The target is a universal stress protein from Nocardioides. Its site combines one face of a helix with a neighbouring stretch of β-sheet and the loops around them.

Target sequence: MTVITGTDGSERAERAVTTAAGVALALGQPLVVVTVHREFGGETFGRLDEEQLMHPSEHAGAIANQSARRVVEEFPGLVAEGRAYAGKPAEGLLLAAADVDASLIVVGNRRVQGAGRVLGSIASEVTRQAPCDVYIAHTQE

The starting design is a 63-residue minibinder: MRRFTRSERERERERERERERERERLFPRLQAIILLFHALGLIKPTELYHKSRGVMEDVEVAR

Folding the sequences together gives this model.
Amino acid sequence: MTVITGTDGSERAERAVTTAAGVALALGQPLVVVTVHREFGGETFGRLDEEQLMHPSEHAGAIANQSARRVVEEFPGLVAEGRAYAGKPAEGLLLAAADVDASLIVVGNRRVQGAGRVLGSIASEVTRQAPCDVYIAHTQE
Amino acid sequence: MRRFTRSERERERERERERERERERLFPRLQAIILLFHALGLIKPTELYHKSRGVMEDVEVAR
Repeated sequence: MTVITGTDGSERAERAVTTAAGVALALGQPLVVVTVHREFGGETFGRLDEEQLMHPSEHAGAIANQSARRVVEEFPGLVAEGRAYAGKPAEGLLLAAADVDASLIVVGNRRVQGAGRVLGSIASEVTRQAPCDVYIAHTQE
Repeated sequence: MRRFTRSERERERERERERERERERLFPRLQAIILLFHALGLIKPTELYHKSRGVMEDVEVAR
């Protein structure tokens, strides 16, 4: 059984990854860190040197792998790896969860100031469609 | 290829039921870990979605 979480490389996402890593280690389960990227769709304006740039999946994979390496160092005994998925963020997380038969998806969510809790669109969509339990990690402040 | 045979479908359904049972057994452990992390100040108050029951549960509130 495997824990899934996502990152875009931002500090907020990396805090959610740290939480996911701690939970995965406590459960005795491996962690897969996912970075979701957009596919190419149509022309890119004036980008004649696009062949010299890293492909989106390679860039996403590098982000995910760097995040996984960070938490393996921080949490001795944790098994973690990174993966890249194409599509919309929630779609990519759900696909990754299906691929590894995930037991848990950890998604970050910004806490809204005030009395209410508001699920962002990614957290809401993942919760609705997840094949497993979902932990909502509130990462603000 | 190919359609699954009847026995292959039956094995797949049995594996799916087993995974669901494992996830149900996991949830109390998950809830306890998250409550502990919260009590230790390692995480903020949060929510758990229990897939098999289709409910969102607050970590702070034991039912």

The binder's first helix lays L26, L30, I33, I34 and F37 across a largely nonpolar surface that includes target V23, A26, L27, L104 and Y135. Its first strand, residues 46 to 49, pairs through backbone hydrogen bonds with target V134 and I136. All structures and binding changes described here are computed predictions, unconfirmed by experiment.

Each mutant is compared with the parent sequence, meaning the best design up to that point. Residues belong to the binder unless marked as the target's.

E60I replaces a loop glutamate that only grazes target R117. In silico, the mutant is level with the parent sequence and is not kept. The isoleucine finds no lasting partner, which suggests that this side chain contributes little here.

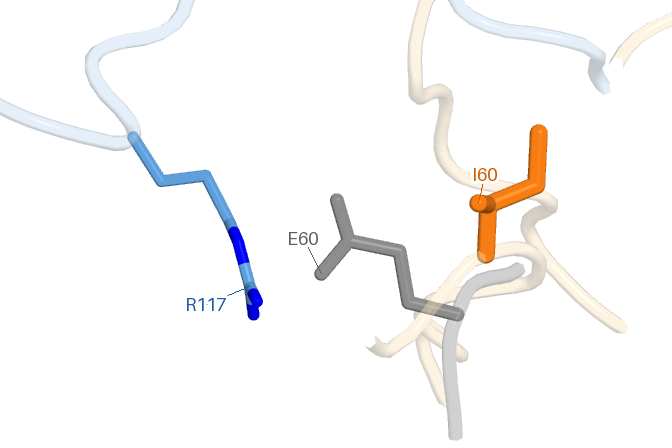
E60I near target R117, with the old side chain in gray, the new one in orange and target residues in blue. Each close-up shows one of several predicted models, with close polar atoms joined by dashes; the text counts only contacts that most of the models share.

L48T and D58W together change a leucine resting on target Y135 and an aspartate that forms a salt bridge with target R117. The pair underperforms in silico, and no reliable bound structure emerges. Threonine offers less nonpolar surface and tryptophan cannot keep the charge pair, so either could be responsible.

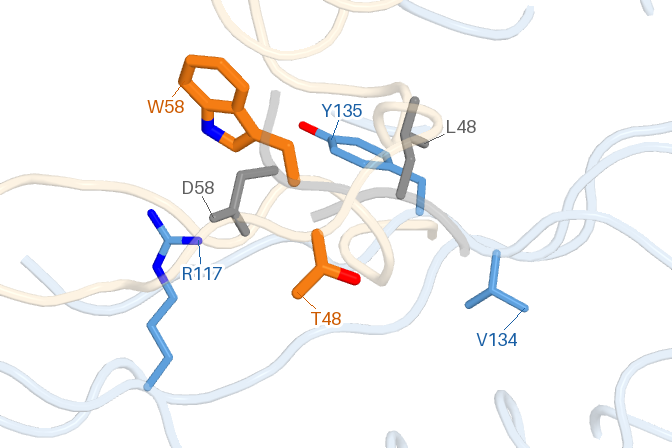
D58W and L48T, overlaid on the parent's pose, with target R117, V134 and Y135.

K44E reverses the charge of a loop lysine that brushes target H138 and E141. Predicted performance is essentially unchanged, so K44 stays. The glutamate lies against target Q140, and the sign of the charge here appears to matter little.

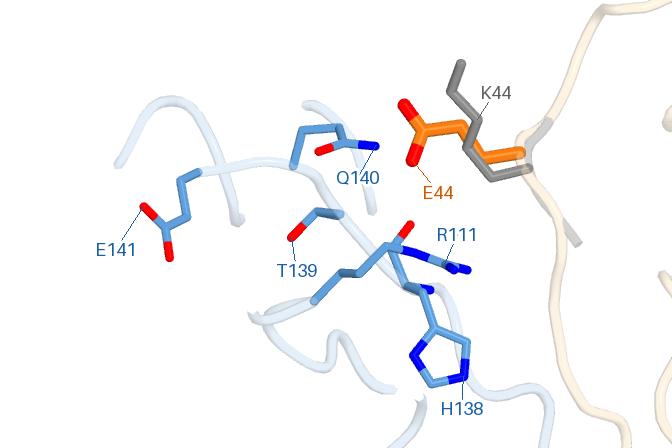
K44E with target R111, H138, T139, Q140 and E141.

R23F exchanges a helix arginine that hydrogen-bonds to the backbone of target P131 and leans on target C132. This mutant roughly matches the parent sequence in silico and is not adopted. Its placement on the target is uncertain, so contacts cannot explain why the replacement is tolerated.

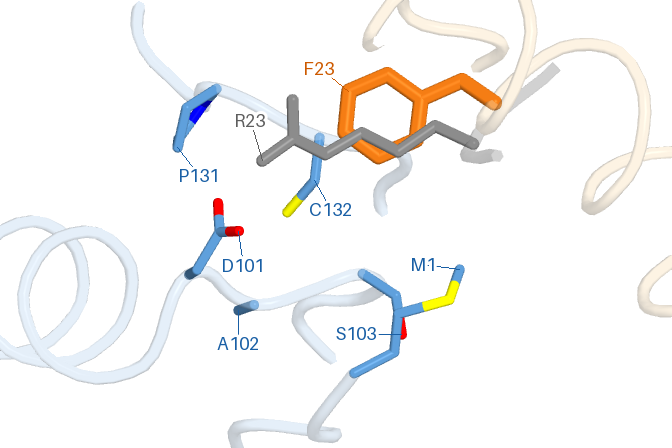
R23F among target M1, D101, A102, P131 and C132.

L48A shortens the leucine on target Y135, while E60T replaces the glutamate at the edge of target R117. The combination underperforms in silico, with no dependable binding geometry. Since position 60 accepted isoleucine, lost cover over the tyrosine is the likelier cause, although the two replacements are not separated.

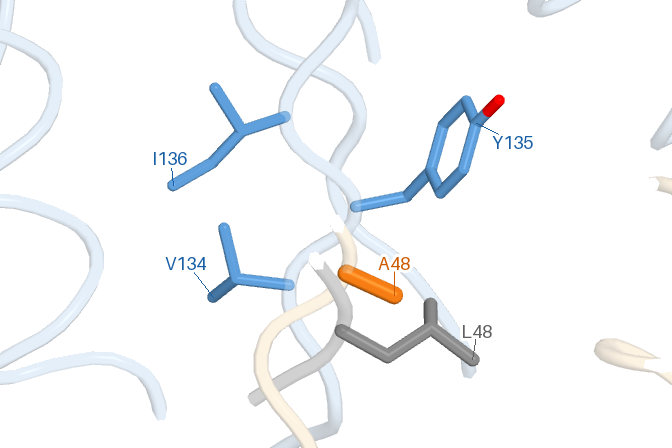
L48A beside target V134, Y135 and I136.

R29K alters a helix arginine that touches target L27 and hydrogen-bonds to its backbone. The computed result is a tie, and the parent sequence stands. Lysine keeps the contact with target L27 without the hydrogen bond, so that bond seems dispensable.

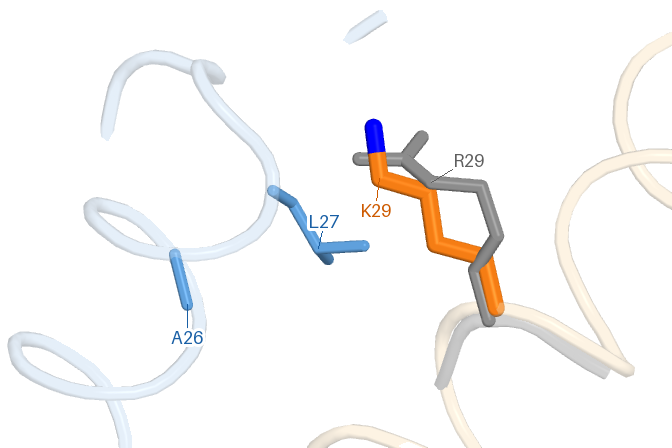
R29K next to target A26 and L27.

T46S removes a methyl group from a strand threonine that sits against target Y135 and hydrogen-bonds to the backbone of target I136. The mutant outperforms the parent sequence in silico, and S46 is carried forward. Serine stays against target Y135 and now hydrogen-bonds to it, while elsewhere E22 eases away from target M1. The unbranched side chain may be freer to orient its hydroxyl in a tight space.

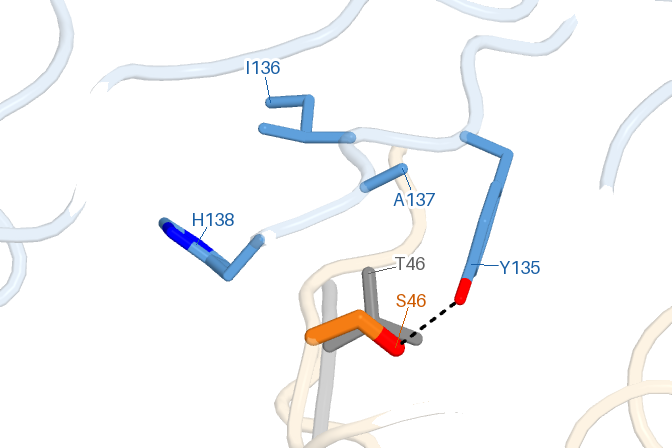
T46S with target Y135, I136, A137 and H138.

I33F puts an aromatic ring in place of a helix isoleucine nestled against target A26 and L27. In silico it underperforms by a wide margin, and the binder cannot be placed with confidence. The two helices probably meet too closely here for a phenyl ring, even though it is also hydrophobic.

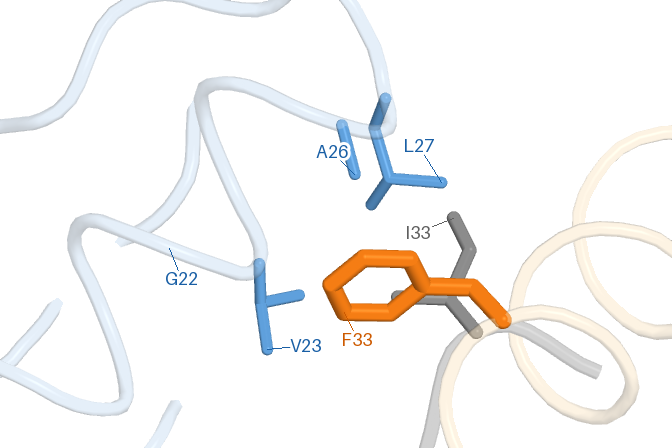
I33F facing target G22, V23, A26 and L27.

S46H replaces the serine that touches and hydrogen-bonds to target Y135. This mutant underperforms in silico and gives no trustworthy complex. Together with the preference for serine over threonine, that suggests limited room beside the paired strands.

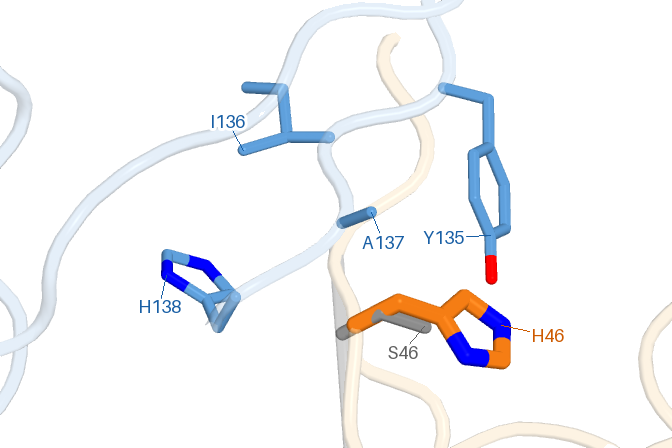
S46H alongside target Y135, I136, A137 and H138.

F27M and Y49E change a helix phenylalanine lying on target D133 and a strand tyrosine that contacts target T127 and V134, pairing with the latter's backbone. The double mutant underperforms severely in silico, and its binding mode is unresolved. Two aromatic rings are lost, and glutamate would bring a charge next to a nonpolar valine. Either replacement, or both, could account for the drop.

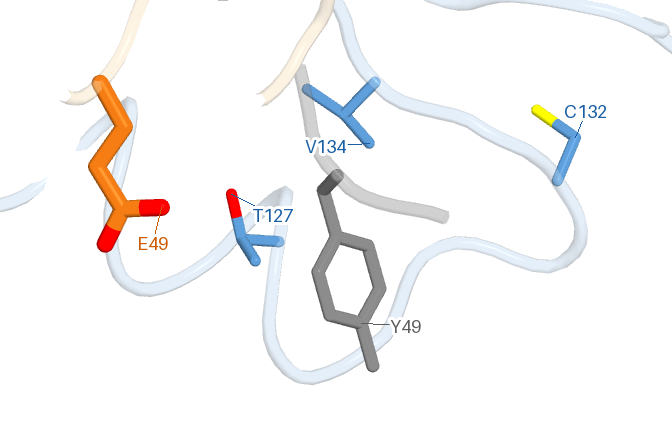
Y49E, overlaid on the parent's pose, with target T127, C132 and V134.

F27N changes only the phenylalanine on target D133. It underperforms the parent sequence heavily in silico. No convincing pose is available, but a small polar amide probably cannot fill the space that the ring occupies, despite the polar target residue next to it.

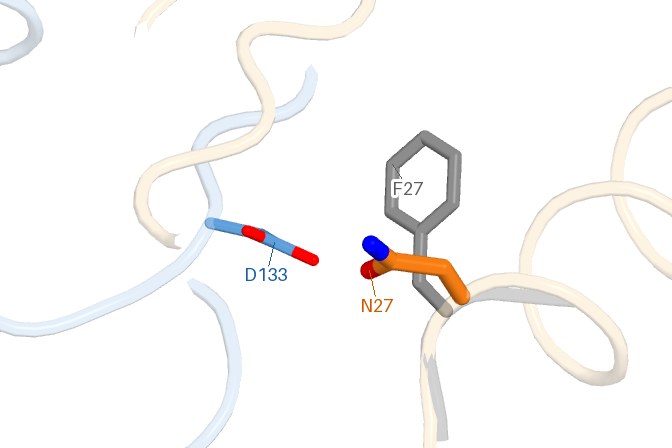
F27N beside target D133.

R19N and R23T replace two helix arginines, the first salt-bridged to target D101 and the second touching target C132 and bonded to the backbone of target P131. In silico the mutant greatly underperforms, leaving no well-defined complex. Because R23F was tolerated, loss of the R19 salt bridge is a plausible cause. However, threonine need not behave like phenylalanine, and both new residues are relatively poor helix formers.

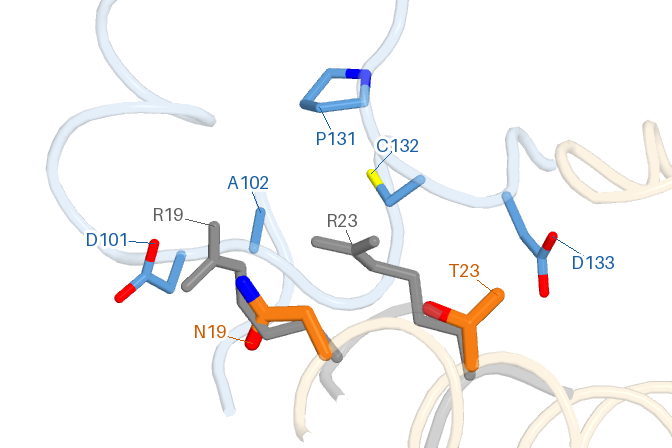
R19N and R23T with target D101, A102, P131, C132 and D133.

E22D shortens a helix glutamate in marginal contact with target M1, and S52M enlarges a loop serine with no consistent target partner. Together they underperform sharply in silico. The bound arrangement is uncertain, and the old contacts do not explain the loss. An effect on the binder's own helix or loop shape is possible.

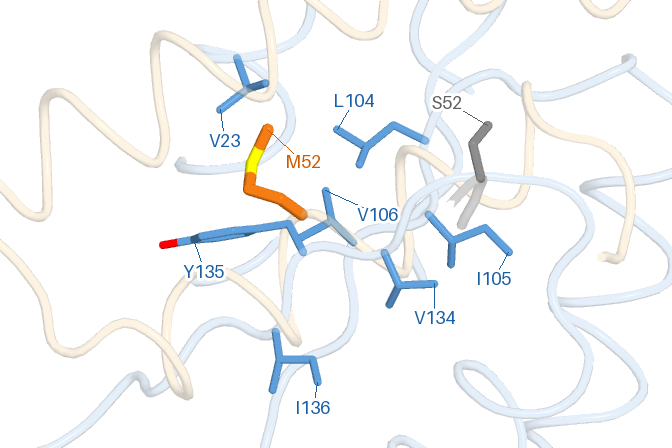
S52M, overlaid on the parent's pose, with target residues including V23, L104, V134 and Y135.

S46R brings a long, charged side chain to the place where serine hydrogen-bonds to target Y135. The replacement underperforms in silico, without a credible docked structure. As with histidine, crowding is a likely reason, since every larger residue tried here does worse than serine.

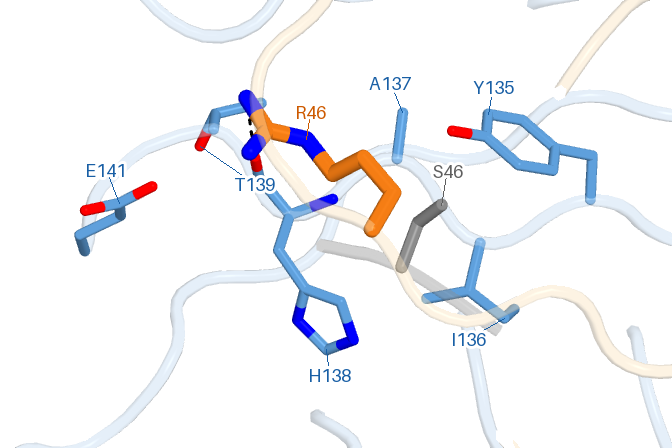
S46R with target Y135 through T139 and E141.

K44R swaps the loop lysine, which in the current parent sequence rests on target E141. The mutant neither gains nor loses appreciably in silico, and lysine is retained. Arginine touches target Q140 and hydrogen-bonds to it, but a bond in a presumably exposed spot may be worth little more than one to water.

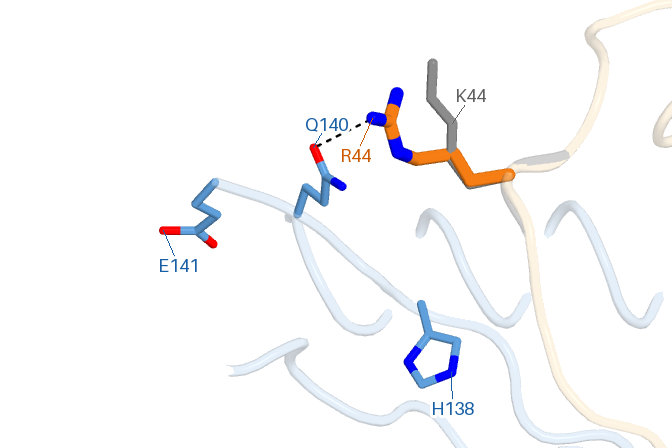
K44R near target H138, Q140 and E141.

I34L moves the branch point of a helix side chain that contacts target Y135. It strongly outperforms in silico, and L34 joins S46 in the parent sequence. Leucine meets the same tyrosine, and the backbone of P45 picks up a hydrogen bond to target R111. These contacts alone hardly explain so large a gain; leucine may fit the ring better, and it generally favors helices more than isoleucine does.

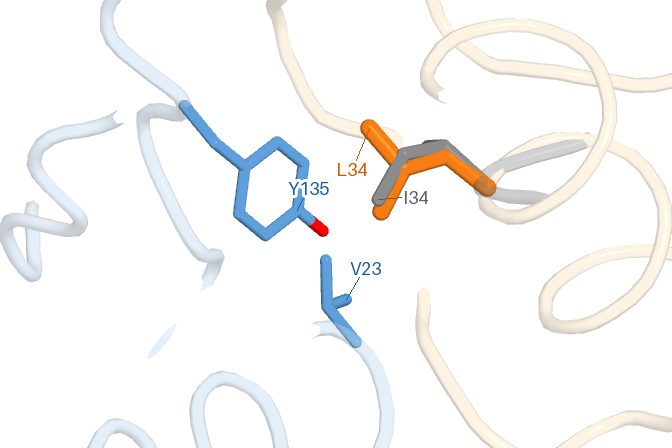
I34L with target V23 and Y135.

L48R introduces a charge where the strand leucine covers target Y135. In silico this mutant underperforms by a large margin and has no reliable pose. All three mutants that give up L48 lose ground, and this one isolates the position. The likely requirement is a sizeable nonpolar side chain against the tyrosine.

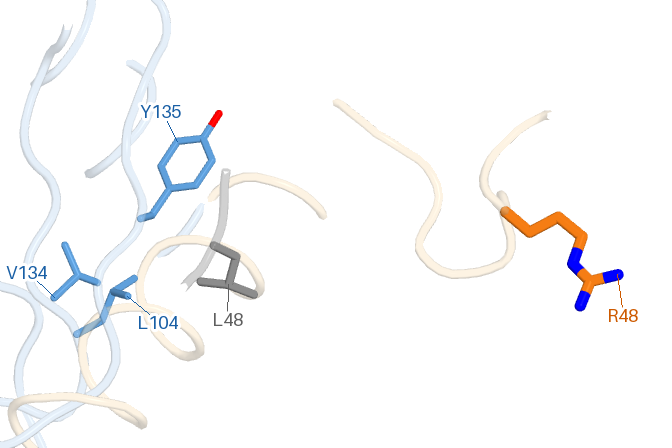
L48R, overlaid on the parent's pose, with target L104, V134 and Y135.

L30V trims a helix leucine touching target L104, and D58K reverses the charge paired with target R117. The mutant underperforms the parent sequence in silico. V30 contacts target L27 and L104, while K58 has no stable partner. Elsewhere, I33 gains target V23, H50 hydrogen-bonds to target D133, Y49 shifts its packing from target V134 to I136, and P45 and E47 lose their links to target R111. Charge repulsion or repacking around the smaller valine could each contribute.

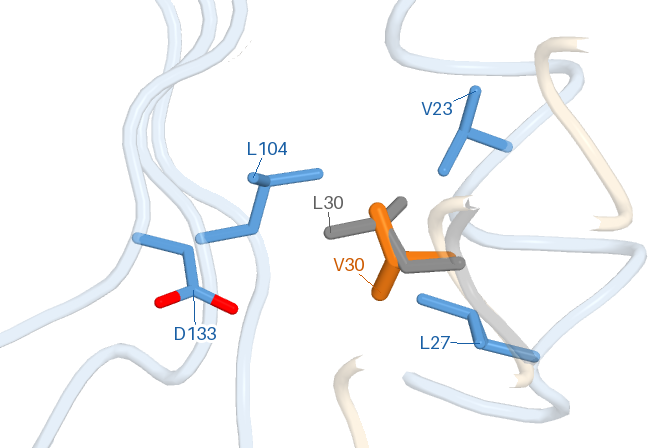
L30V among target V23, L27, L104 and D133.

R29K and E47L change the arginine on target L27 and a strand glutamate that forms salt bridges with target R111 and R117 while lying against target I136. The pair outperforms the parent sequence in silico, and both replacements are kept. K29 still touches target L27. L47 gives up the salt bridges, retains the backbone pairing with target I136, and settles against target V112 and I136. Nearby, K44 bonds to the backbone of target E141, and P45 touches target Q113 and trades its backbone hydrogen bond from target R111 to H138. R29K was neutral in an earlier parent, so nonpolar packing by L47 is the likelier source of the gain, though E47L is not tested alone.

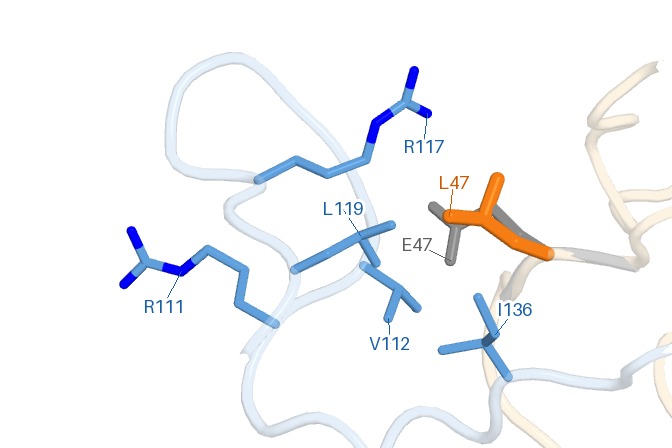
E47L with target R111, V112, R117, L119 and I136.

The best design overall carries R29K, I34L, T46S and E47L. It far outperforms the starting design in silico, and its interface is predicted with confidence.

Final sequence: MRRFTRSERERERERERERERERERLFPKLQAILLLFHALGLIKPSLLYHKSRGVMEDVEVAR

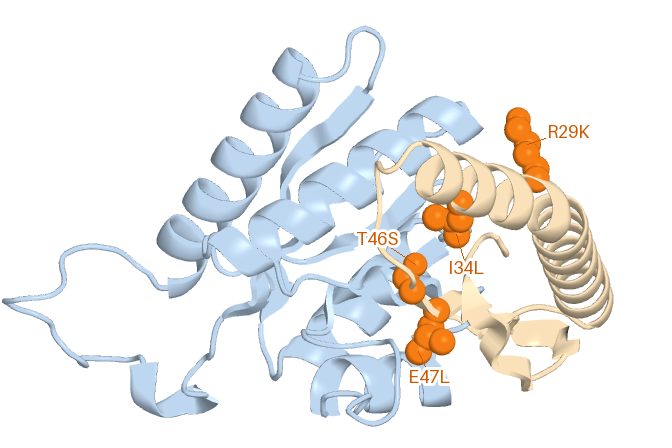
The final complex, with the target in pale blue, the binder in pale orange and the side chains of K29, L34, S46 and L47 as orange spheres.

The predictions favor a binder that pairs a strand with target V134 to I136 and surrounds target Y135 with closely fitting side chains: leucine at 34, leucine at 48 and a small serine at 46. Along that strand, the best design sets a nonpolar L47 against target V112 and I136 and keeps Y49 on target T127 and V134. On the helix, the predictions favor a compact aliphatic residue at 33 and phenylalanine at 27. Y49, L30 and the salt bridges from R19 to target D101 and from D58 to target R117 look worth preserving, although the evidence comes only from double mutants.

The replacements to avoid, by the same predictions, are added bulk at 33 or 46, a small or charged residue at 48, a small polar one at 27, and the combination of E22D with S52M. Positions 29, 44 and 60 accept the single replacements tried with little computed effect, and appear to offer the most room for variation.